The target is PRTRC system protein E from Bryobacterales: MDLKVYYQKLRETEGAISEPFVVIISLPTPDGGRAGLAAEAPKEVAARMIVNGRARLATEEEAEQFREATARAQRAAEEAALAERIQVTVVTEAEAKKGQGGPQAIRGK

The starting binder is a nanobody, numbered sequentially along its chain: QVQLQESGGGLVQPGGSLRLSCAASGSPISIYTVGWYRQPPGKQREWVATIITDSTKQYADSVKGRFAISRDNAKNTVYLQMNDLKPEDTAVYYCNAHRGRSDSWGQGTQVTVSS

Predicted complex (target, then binder):
């Protein structure tokens, strides 16, 4: 691709994106890149991936599905972190009440 | 909410190298789109590099071939390896983690490239 044509397409593509971040959908590539994956990218990144044929803009429905899935994942991560703290506290109390052995050896890498 | 702390900035001669770190806490960095941005003295903040959740990487043209972004999920850290540094790379470098309505920034780390 001619560099002038490439940069013209890049400028046009980026200029058409009004939001600083957008949802993109990956496209199949000859090198075996995965298709159909949603990701959020800044408009500079999205424009480059679109012009290079690696992604397209998500439809409004696809973007809303991504945002909904993101919200669910964030809540699940917060709940898991809370559950981990509760579990550690309960185990530590039980060990203290049953007569405490020394701490376990620190594991190597 | 993810919290970010940049480190690794400093004073370096032209042609030198630095590695910036963006350490995350409170959430796994792997679920965010992570970018490096820089603000040169007296100028607006500009995009430098991004790694998205599938590990695809993109760079501003001014740094392509000299800078490399990477992610280490075990350390919950994103890096920016900066090679062949030039005086125009002088800026405060910021790390950004973005997901949905969550948009988190570090406090920045100063990089100064001076002969």
């Amino acid at each position: 691709m001619d560099l002038k044509v490439y940069y013209q397409k890049l400028r046009e593509t980026e200029g058409a994106i009004s939001e600083p971040f957008v949802v993109i959908i990956s496209l199949p590539t000859p090198d075996g890149g995965r298709a159909g994956l949603a990701a959020e990218a800044p408009k500079e990144v999205a424009a480059r991936m679109i012009v290079n044929g690696r992604a397209r803009l998500a439809t409004e429905e696809e973007a809303e599905q991504f945002r909904e899935a993101t919200a669910r994942a964030q809540r699940a991560a917060e709940e898991a972190a809370l559950a981990e703290r509760i579990q550690v506290t309960v185990v530590t109390e039980a060990e203290a009440k049953k007569g405490q052995g020394g701490p376990q050896a620190i594991r190597g890498k | 909410q993810v919290q970010l702390q940049e480190s690794g900035g400093g004073l370096v001669q032209p042609g030198g190298s630095l590695r910036l770190s963006c350490a995350a806490s409170g959430s796994p960095i792997s679920i965010y789109t992570v970018g490096w941005y820089r603000q040169p003295p007296g100028k607006q903040r500009e995009w430098v590099a991004t790694i998205i959740t599938d590990s695809t990487k993109q760079y501003a043209d001014s740094v392509k071939g000299r800078f490399a972004i990477s992610r280490d999920n075990a350390k919950n850290t994103v890096y920016l390896q900066m090679n062949d540094l030039k005086p125009e790379d002088t800026a405060v470098y910021y790390c950004n983690a973005h997901r949905g309505r969550s948009d988190s920034w570090g406090q920045g780390t100063q990089v100064t490239v001076s002969s």

Every structure and outcome here is a computed view of the interface, not a laboratory measurement.

## Mutant 1: T33F

What does T33F do to predicted binding? Decline, and a large one. In the parent, T33 of the binder's CDR1 rests against target E40 and hydrogen-bonds to its backbone. With phenylalanine there, the binder can no longer be placed reliably on the target. The ring has no hydroxyl to make that bond and is probably too bulky for a site that fits threonine.

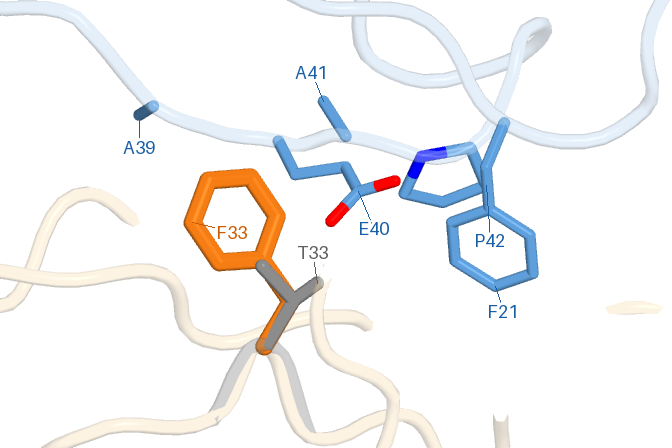
T33F overlaid on the parent's pose near target F21, E40 and P42, with the old side chain gray, the new one orange and target residues blue. Throughout, dashed lines are the polar contacts of just the one model drawn; a bond that most other predictions lack is treated as absent in the text.

## Mutant 2: I52V

Could I52V strengthen the binder's hold on the target? No, it is predicted to weaken it. I52, in the binder's CDR2, makes a hydrophobic contact with target M49. Valine is similarly nonpolar but one carbon smaller, so it may fall short of that surface. The mutant's modelled pose is too uncertain to confirm this, and the starting design remains the parent.

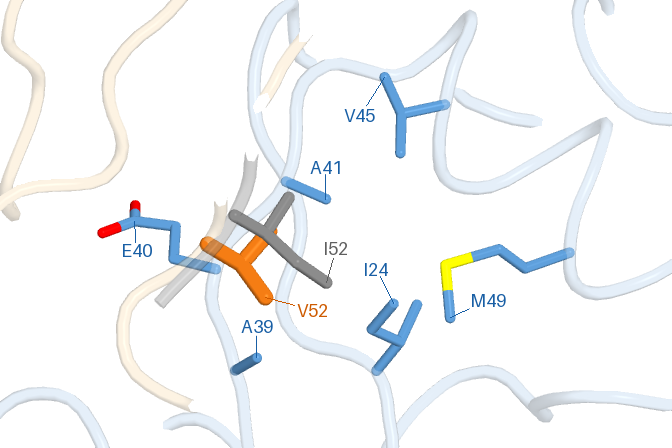
I52V beside target A39, A41, V45 and M49.

## Mutant 3: T56W

Is it true, as a colleague suggests, that T56W binds more poorly than the parent? No, predicted binding is comparable. T56 in the binder's CDR2 touches target M49. Tryptophan keeps that contact and spreads onto target I24, S26 and A39, while binder I52 picks up target A41. The contacts do not explain why this wider footprint brings no benefit, and the edit is not kept.

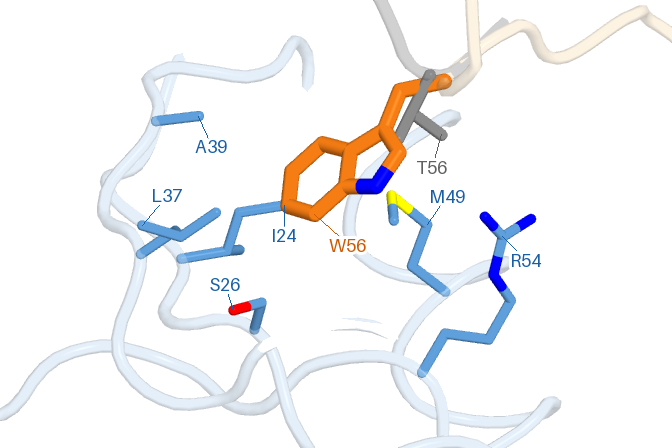
T56W among target I24, S26, A39 and M49.

## Mutant 4: I52L

Is I52L worse at binding than the parent? No, it is predicted to be better. Where the binder's isoleucine meets only target M49, leucine lies against target A41, V45 and M49. The two side chains are the same size, but leucine branches farther from the backbone, which plausibly puts its methyl groups in a better place to cover this nonpolar patch. The I52L mutant becomes the parent.

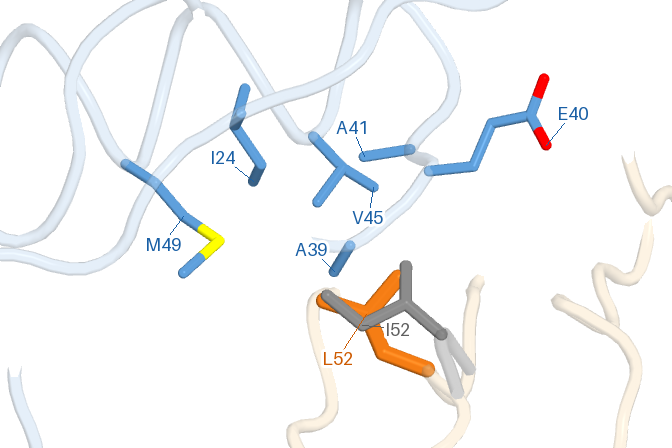
I52L with target A41, V45 and M49.

## Mutant 5: N96F

Does N96F help, hurt or make no difference? It hurts predicted binding. N96, at the base of the binder's CDR3, only grazes target F21, whereas phenylalanine settles against it. Elsewhere, binder L52 gains target A39, and binder R99 touches and hydrogen-bonds to target Q74, but framework residue W47 loses target E44. The ring may nudge the binder into a less favorable seating, though the contacts alone do not account for the decline.

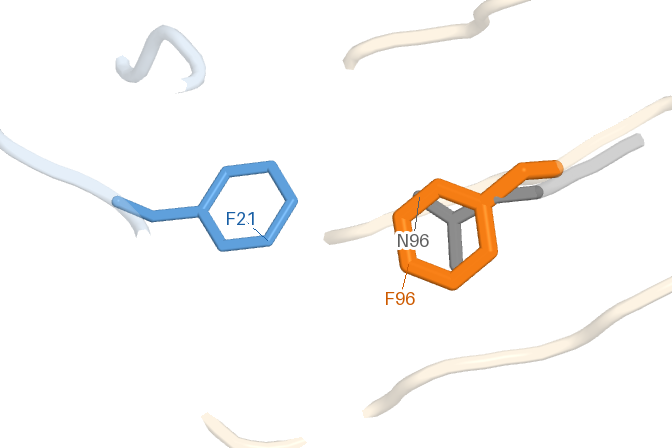
N96F next to target F21.

## Mutant 6: R99Y

If we make R99Y, do we lose affinity? Yes, predicted affinity falls. R99 in the binder's CDR3 lies against T70 on a target helix. Tyrosine retains that contact and adds target Q74, one turn along, so no lost contact explains the result. Perhaps a bulky, rigid ring is harder to accommodate beside this helix than a flexible arginine.

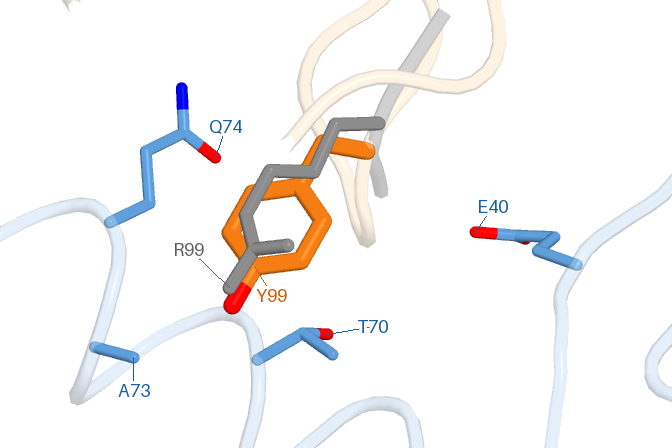
R99Y near target E40, T70, A73 and Q74.

## Mutant 7: R101A

What effect is R101A expected to have on binding? None. R101, in the binder's CDR3, has no consistent contact with the target in this parent, and neither does alanine. Removing a long, positively charged side chain seems to cost little when it has no partner across the interface. The parent still carries I52L alone.

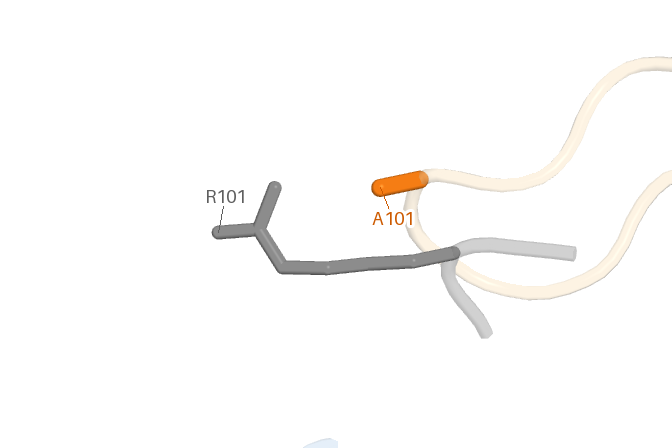
R101A, with no target residue close enough to be drawn.

## Mutant 8: R101S

Could R101S boost binding? No, binding is predicted to stay level. Serine offers a small hydrogen-bonding group at this CDR3 position, but like the binder's original arginine it finds no lasting partner on the target. Together with the alanine result, this suggests that the position contributes little to this parent's interface. The edit is not kept.

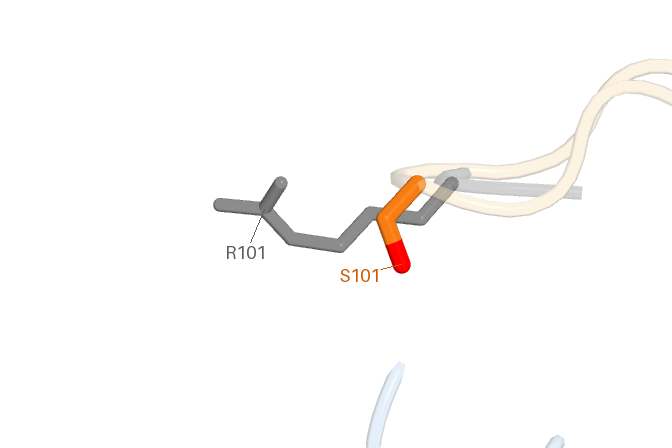
R101S, with no target residue near enough to show.

## Mutant 9: I31L

A colleague thinks I31L binds more poorly than the parent; do the predictions agree? No, they have it binding more strongly. I31 in the binder's CDR1 makes no stable contact, while leucine reaches A73 and Q74 on the target helix. Its neighbors join in: binder S27 hydrogen-bonds to target Q74, and binder P28 rests on target A77. Binder L52 also gains target A39, although binder W47 loses target E44. Leucine's shape appears to let CDR1 lie along the helix, and I31L/I52L becomes the parent.

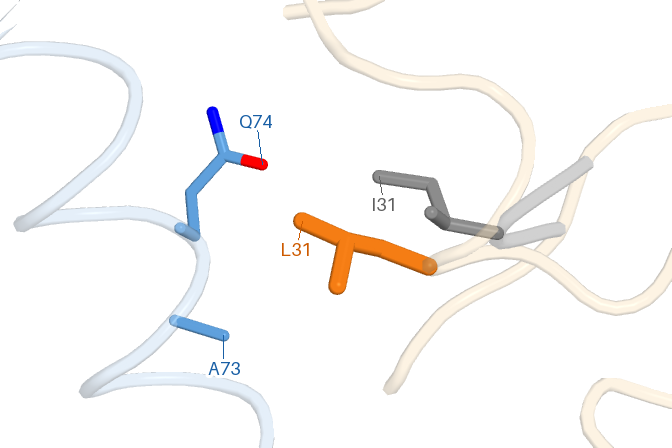
I31L beside target A73 and Q74.

## Mutant 10: T50A

Is T50A a weaker binder than the parent? Yes, it is modelled as weaker. T50 in the binder's CDR2 fits against target P42 and V45, which alanine only brushes. Binder W47 gains target E44 and binder L52 gains target V45, but L52 loses target M49 and binder L31 loses target A73. The smaller side chain probably leaves a gap that these shifts cannot make up for.

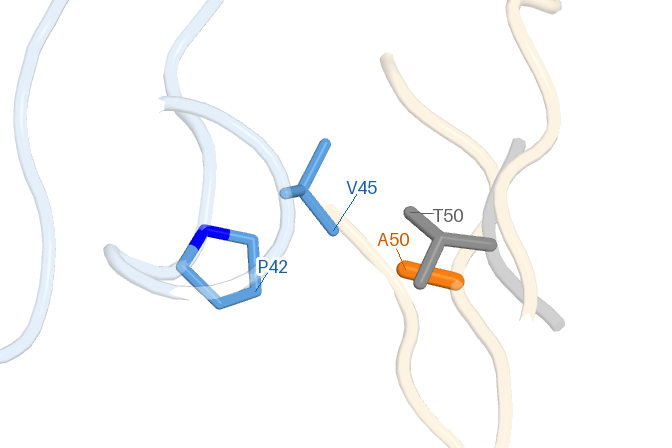
T50A with target P42 and V45.

## Mutant 11: H98N

How does H98N rate: helpful, harmful or neutral? Very harmful to predicted binding. H98 in the binder's CDR3 sits against target F21 and E40 and hydrogen-bonds to E40. Asparagine keeps only the F21 contact. Although its amide can form hydrogen bonds, it presumably lacks the reach and geometry that let histidine engage an aromatic ring and a glutamate at once.

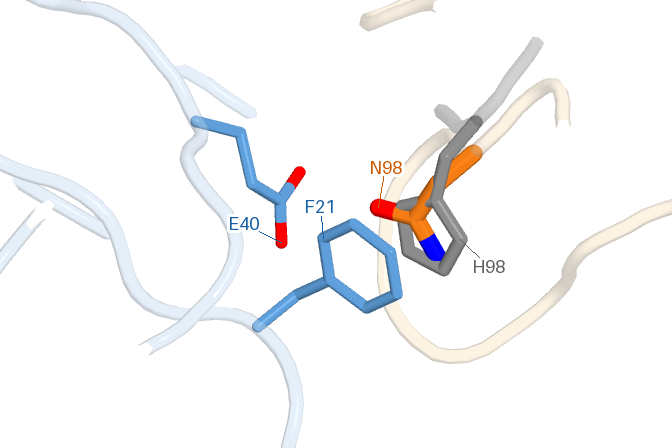
H98N next to target F21 and E40.

## Mutant 12: R99G

Does making R99G cost affinity? No, predicted affinity rises. In this parent, binder R99 leans on target T70 and Q74. Glycine gives up that packing and hydrogen-bonds to Q74 through its own backbone. Binder S27 moves its hydrogen bond from target Q74 to E78, which it also rests against, and the backbone of binder Q1 bonds to E78 too. Binder G100 loses its backbone bond to target E40.

Since tyrosine fares poorly here, a reasonable inference is that bulk gets in the way, while glycine lets the loop's backbone approach the helix. I31L/I52L/R99G becomes the parent.

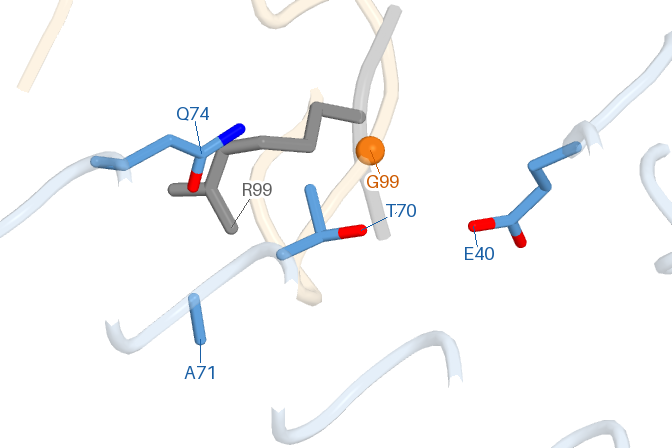
R99G near target E40, T70, A71 and Q74.

## Mutant 13: P28I

What is the predicted consequence of P28I for binding? None. P28 in the binder's CDR1 touches target A77, and isoleucine does the same, so either nonpolar side chain seems able to cover this small residue. Binder S27 and Y32 lose their hydrogen bonds to target E78, and S27 its packing there, at no evident cost. The parent keeps proline.

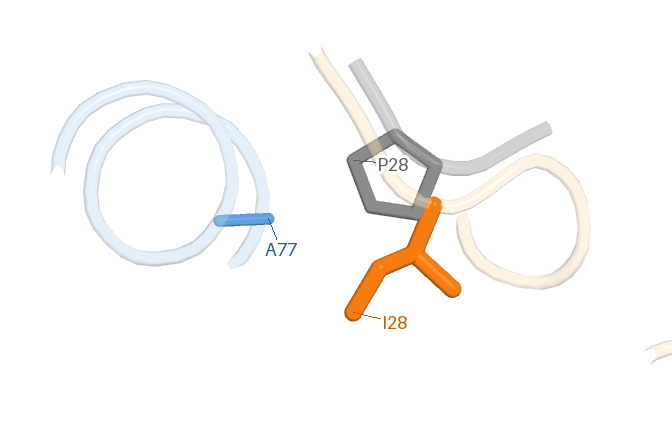
P28I beside target A77.

## Mutant 14: S27I

Might S27I tighten binding? No, it is expected to stay about the same. S27 in the binder's CDR1 both touches and hydrogen-bonds to target E78, whereas isoleucine can only touch it. Binder Y32 also loses its bond to E78, and binder L52 its contact with target M49. The bonds to E78 may be worth little because water competes for them. The edit is not kept.

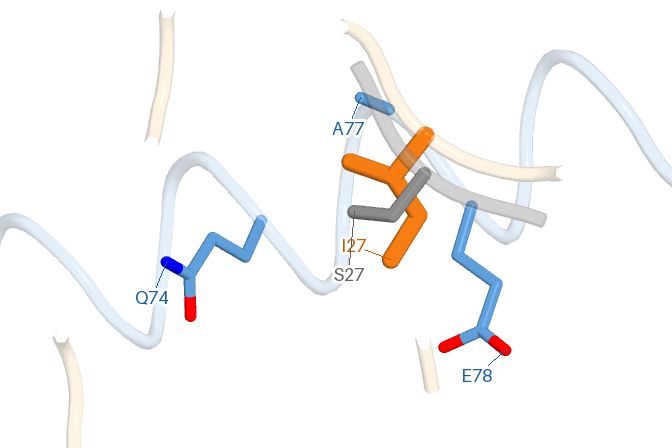
S27I with target Q74, A77 and E78.

## Mutant 15: R101S on the current parent

Is it true that R101S, made on I31L/I52L/R99G, weakens binding? No, computed binding is comparable. Binder R101 now forms a salt bridge with target E64. Serine gives this up and only skims target A71 and Q74, while binder L52 loses target M49. The salt bridge thus seems dispensable, as charge pairs exposed to water often are. The parent is unchanged.

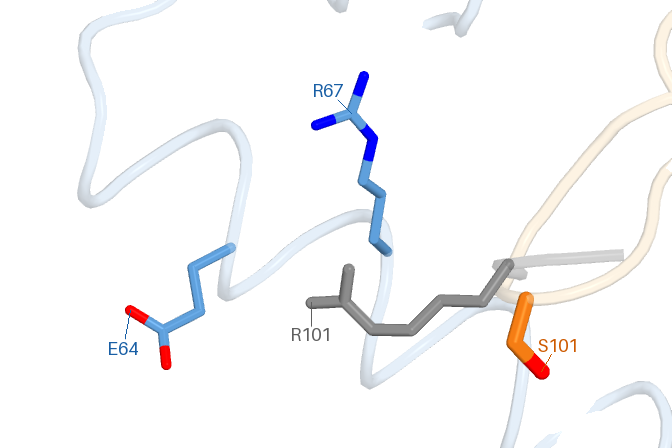
R101S near target E64 and R67.

## Mutant 16: Q58K

Does Q58K bind worse than the parent? No, the two are predicted to be similar. Q58 in the binder's CDR2 lies across target V45 and M49, and lysine keeps only V45. Binder L31, T33 and L52 also lose their packing against target A73, E40 and A39, respectively. Lysine's hydrocarbon stem may partly stand in for glutamine's, but the contacts do not show why the other losses are tolerated. Glutamine stays.

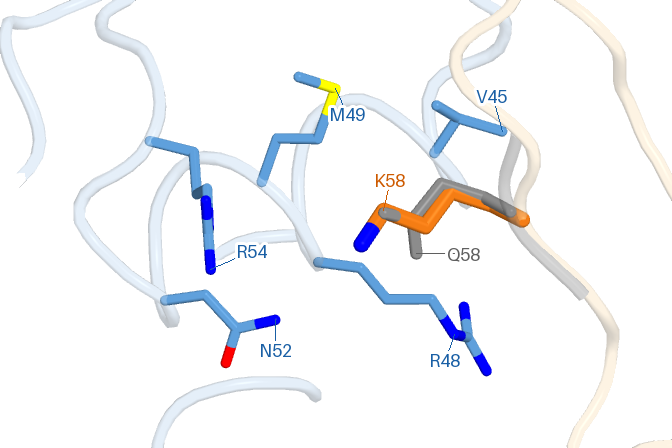
Q58K among target V45, R48, M49 and R54.

## Mutant 17: L52P

Would you rate L52P as a help, a hindrance or neutral? A hindrance to predicted binding. Binder L52 covers target A39, A41, V45 and M49, while proline holds on to none of them. Binder T56 and Q58 lose M49 as well. Proline's short ring probably cannot reach the patch, and its constraint on the backbone may reshape CDR2. As with valine, a smaller residue serves this position poorly.

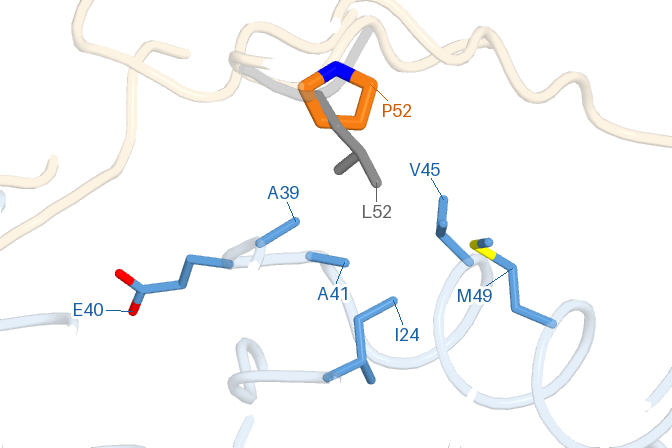
L52P beside target A39, A41, V45 and M49.

## Mutant 18: T33D

If we make T33D, is affinity lost? Yes, predicted affinity drops sharply. Binder T33 packs against target E40 and hydrogen-bonds to its backbone, whereas the aspartate mutant yields no trustworthy pose. Aspartate is close to threonine in size, but it would set a negative charge beside a glutamate, which is likely unfavorable. Together with the phenylalanine result, this points to a site suited to a small, uncharged hydrogen-bonding residue.

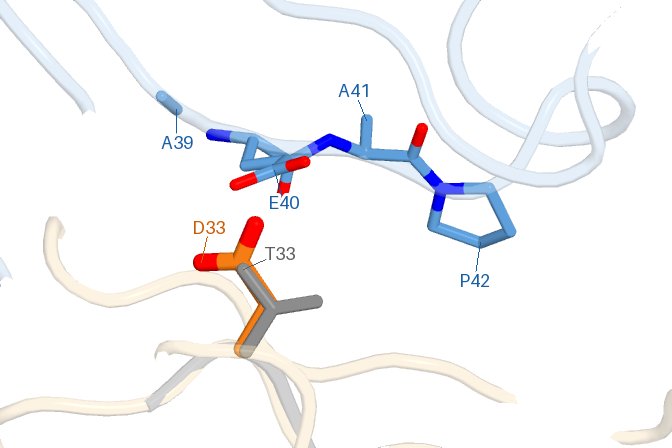
T33D overlaid on the parent's pose near target A39, E40, A41 and P42.

## Mutant 19: L31H

What change does L31H make to predicted binding? None. Like the binder's leucine, histidine sits against target A73 and Q74 and bonds to Q74 through its own backbone. Binder Q1 and Y32 lose their hydrogen bonds to target E78, and binder L52 loses target V45. Keeping the local contacts with the helix appears to be enough, even with a more polar side chain. The parent retains leucine.

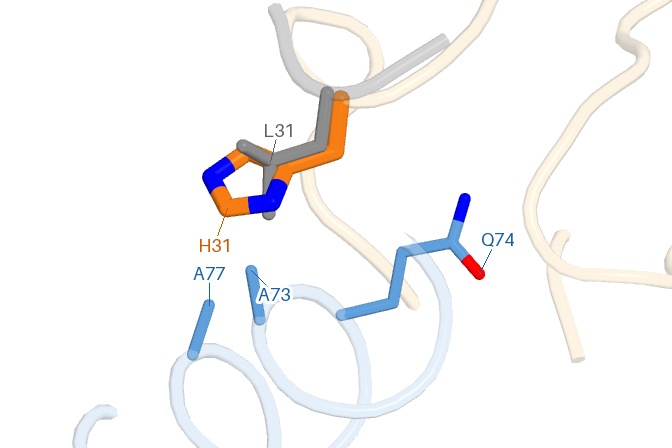
L31H with target A73, Q74 and A77.

## The resulting design

The best design overall is I31L/I52L/R99G, which has a confidently modelled interface and is predicted to bind far better than the starting nanobody.

Its sequence is: QVQLQESGGGLVQPGGSLRLSCAASGSPISLYTVGWYRQPPGKQREWVATILTDSTKQYADSVKGRFAISRDNAKNTVYLQMNDLKPEDTAVYYCNAHGGRSDSWGQGTQVTVSS

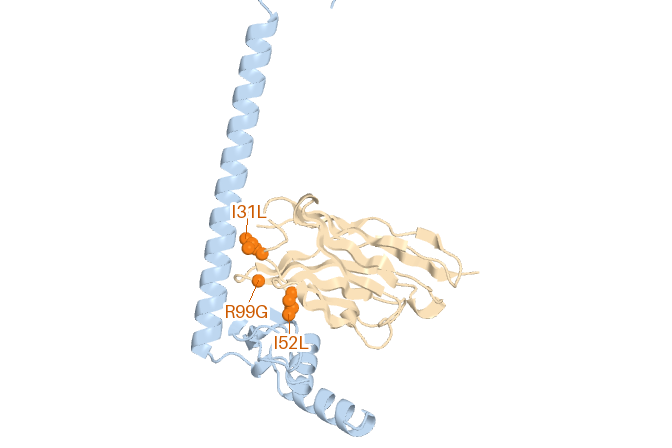
The whole final complex, with the target pale blue, the binder pale orange and the I31L/I52L/R99G positions marked by orange spheres.

## What does this target want from a binder?

The predictions favor a binder that engages three areas. At the target's strand residues F21 and E40, they favor a small, neutral hydroxyl side chain at binder position 33 and histidine at 98, both hydrogen-bonding to E40. The largest predicted losses come from a bulky or acidic residue at 33 and from asparagine at 98.

On the nonpolar patch of target A39, A41, P42, V45 and M49, they favor leucine at binder position 52 and threonine at 50, with binder W47, T56 and Q58 making contacts alongside. Shape matters as well as size, since leucine outperforms isoleucine at 52. Smaller residues are best avoided: valine or proline at 52, and alanine at 50.

Along the target helix from T70 to E78, they favor a side chain at binder position 31 that reaches target A73 and Q74, as leucine and histidine do, and glycine at binder position 99, whose backbone bonds to Q74. Tyrosine at 99 and phenylalanine at 96, elsewhere in CDR3, both add contacts yet lower predicted binding.

Binder positions 27, 28, 56, 58 and 101 accept the edits tried without clear gain or loss. The predictions reward a close fit at the few key positions more than a wider footprint or extra polar bonds to target E64 and E78.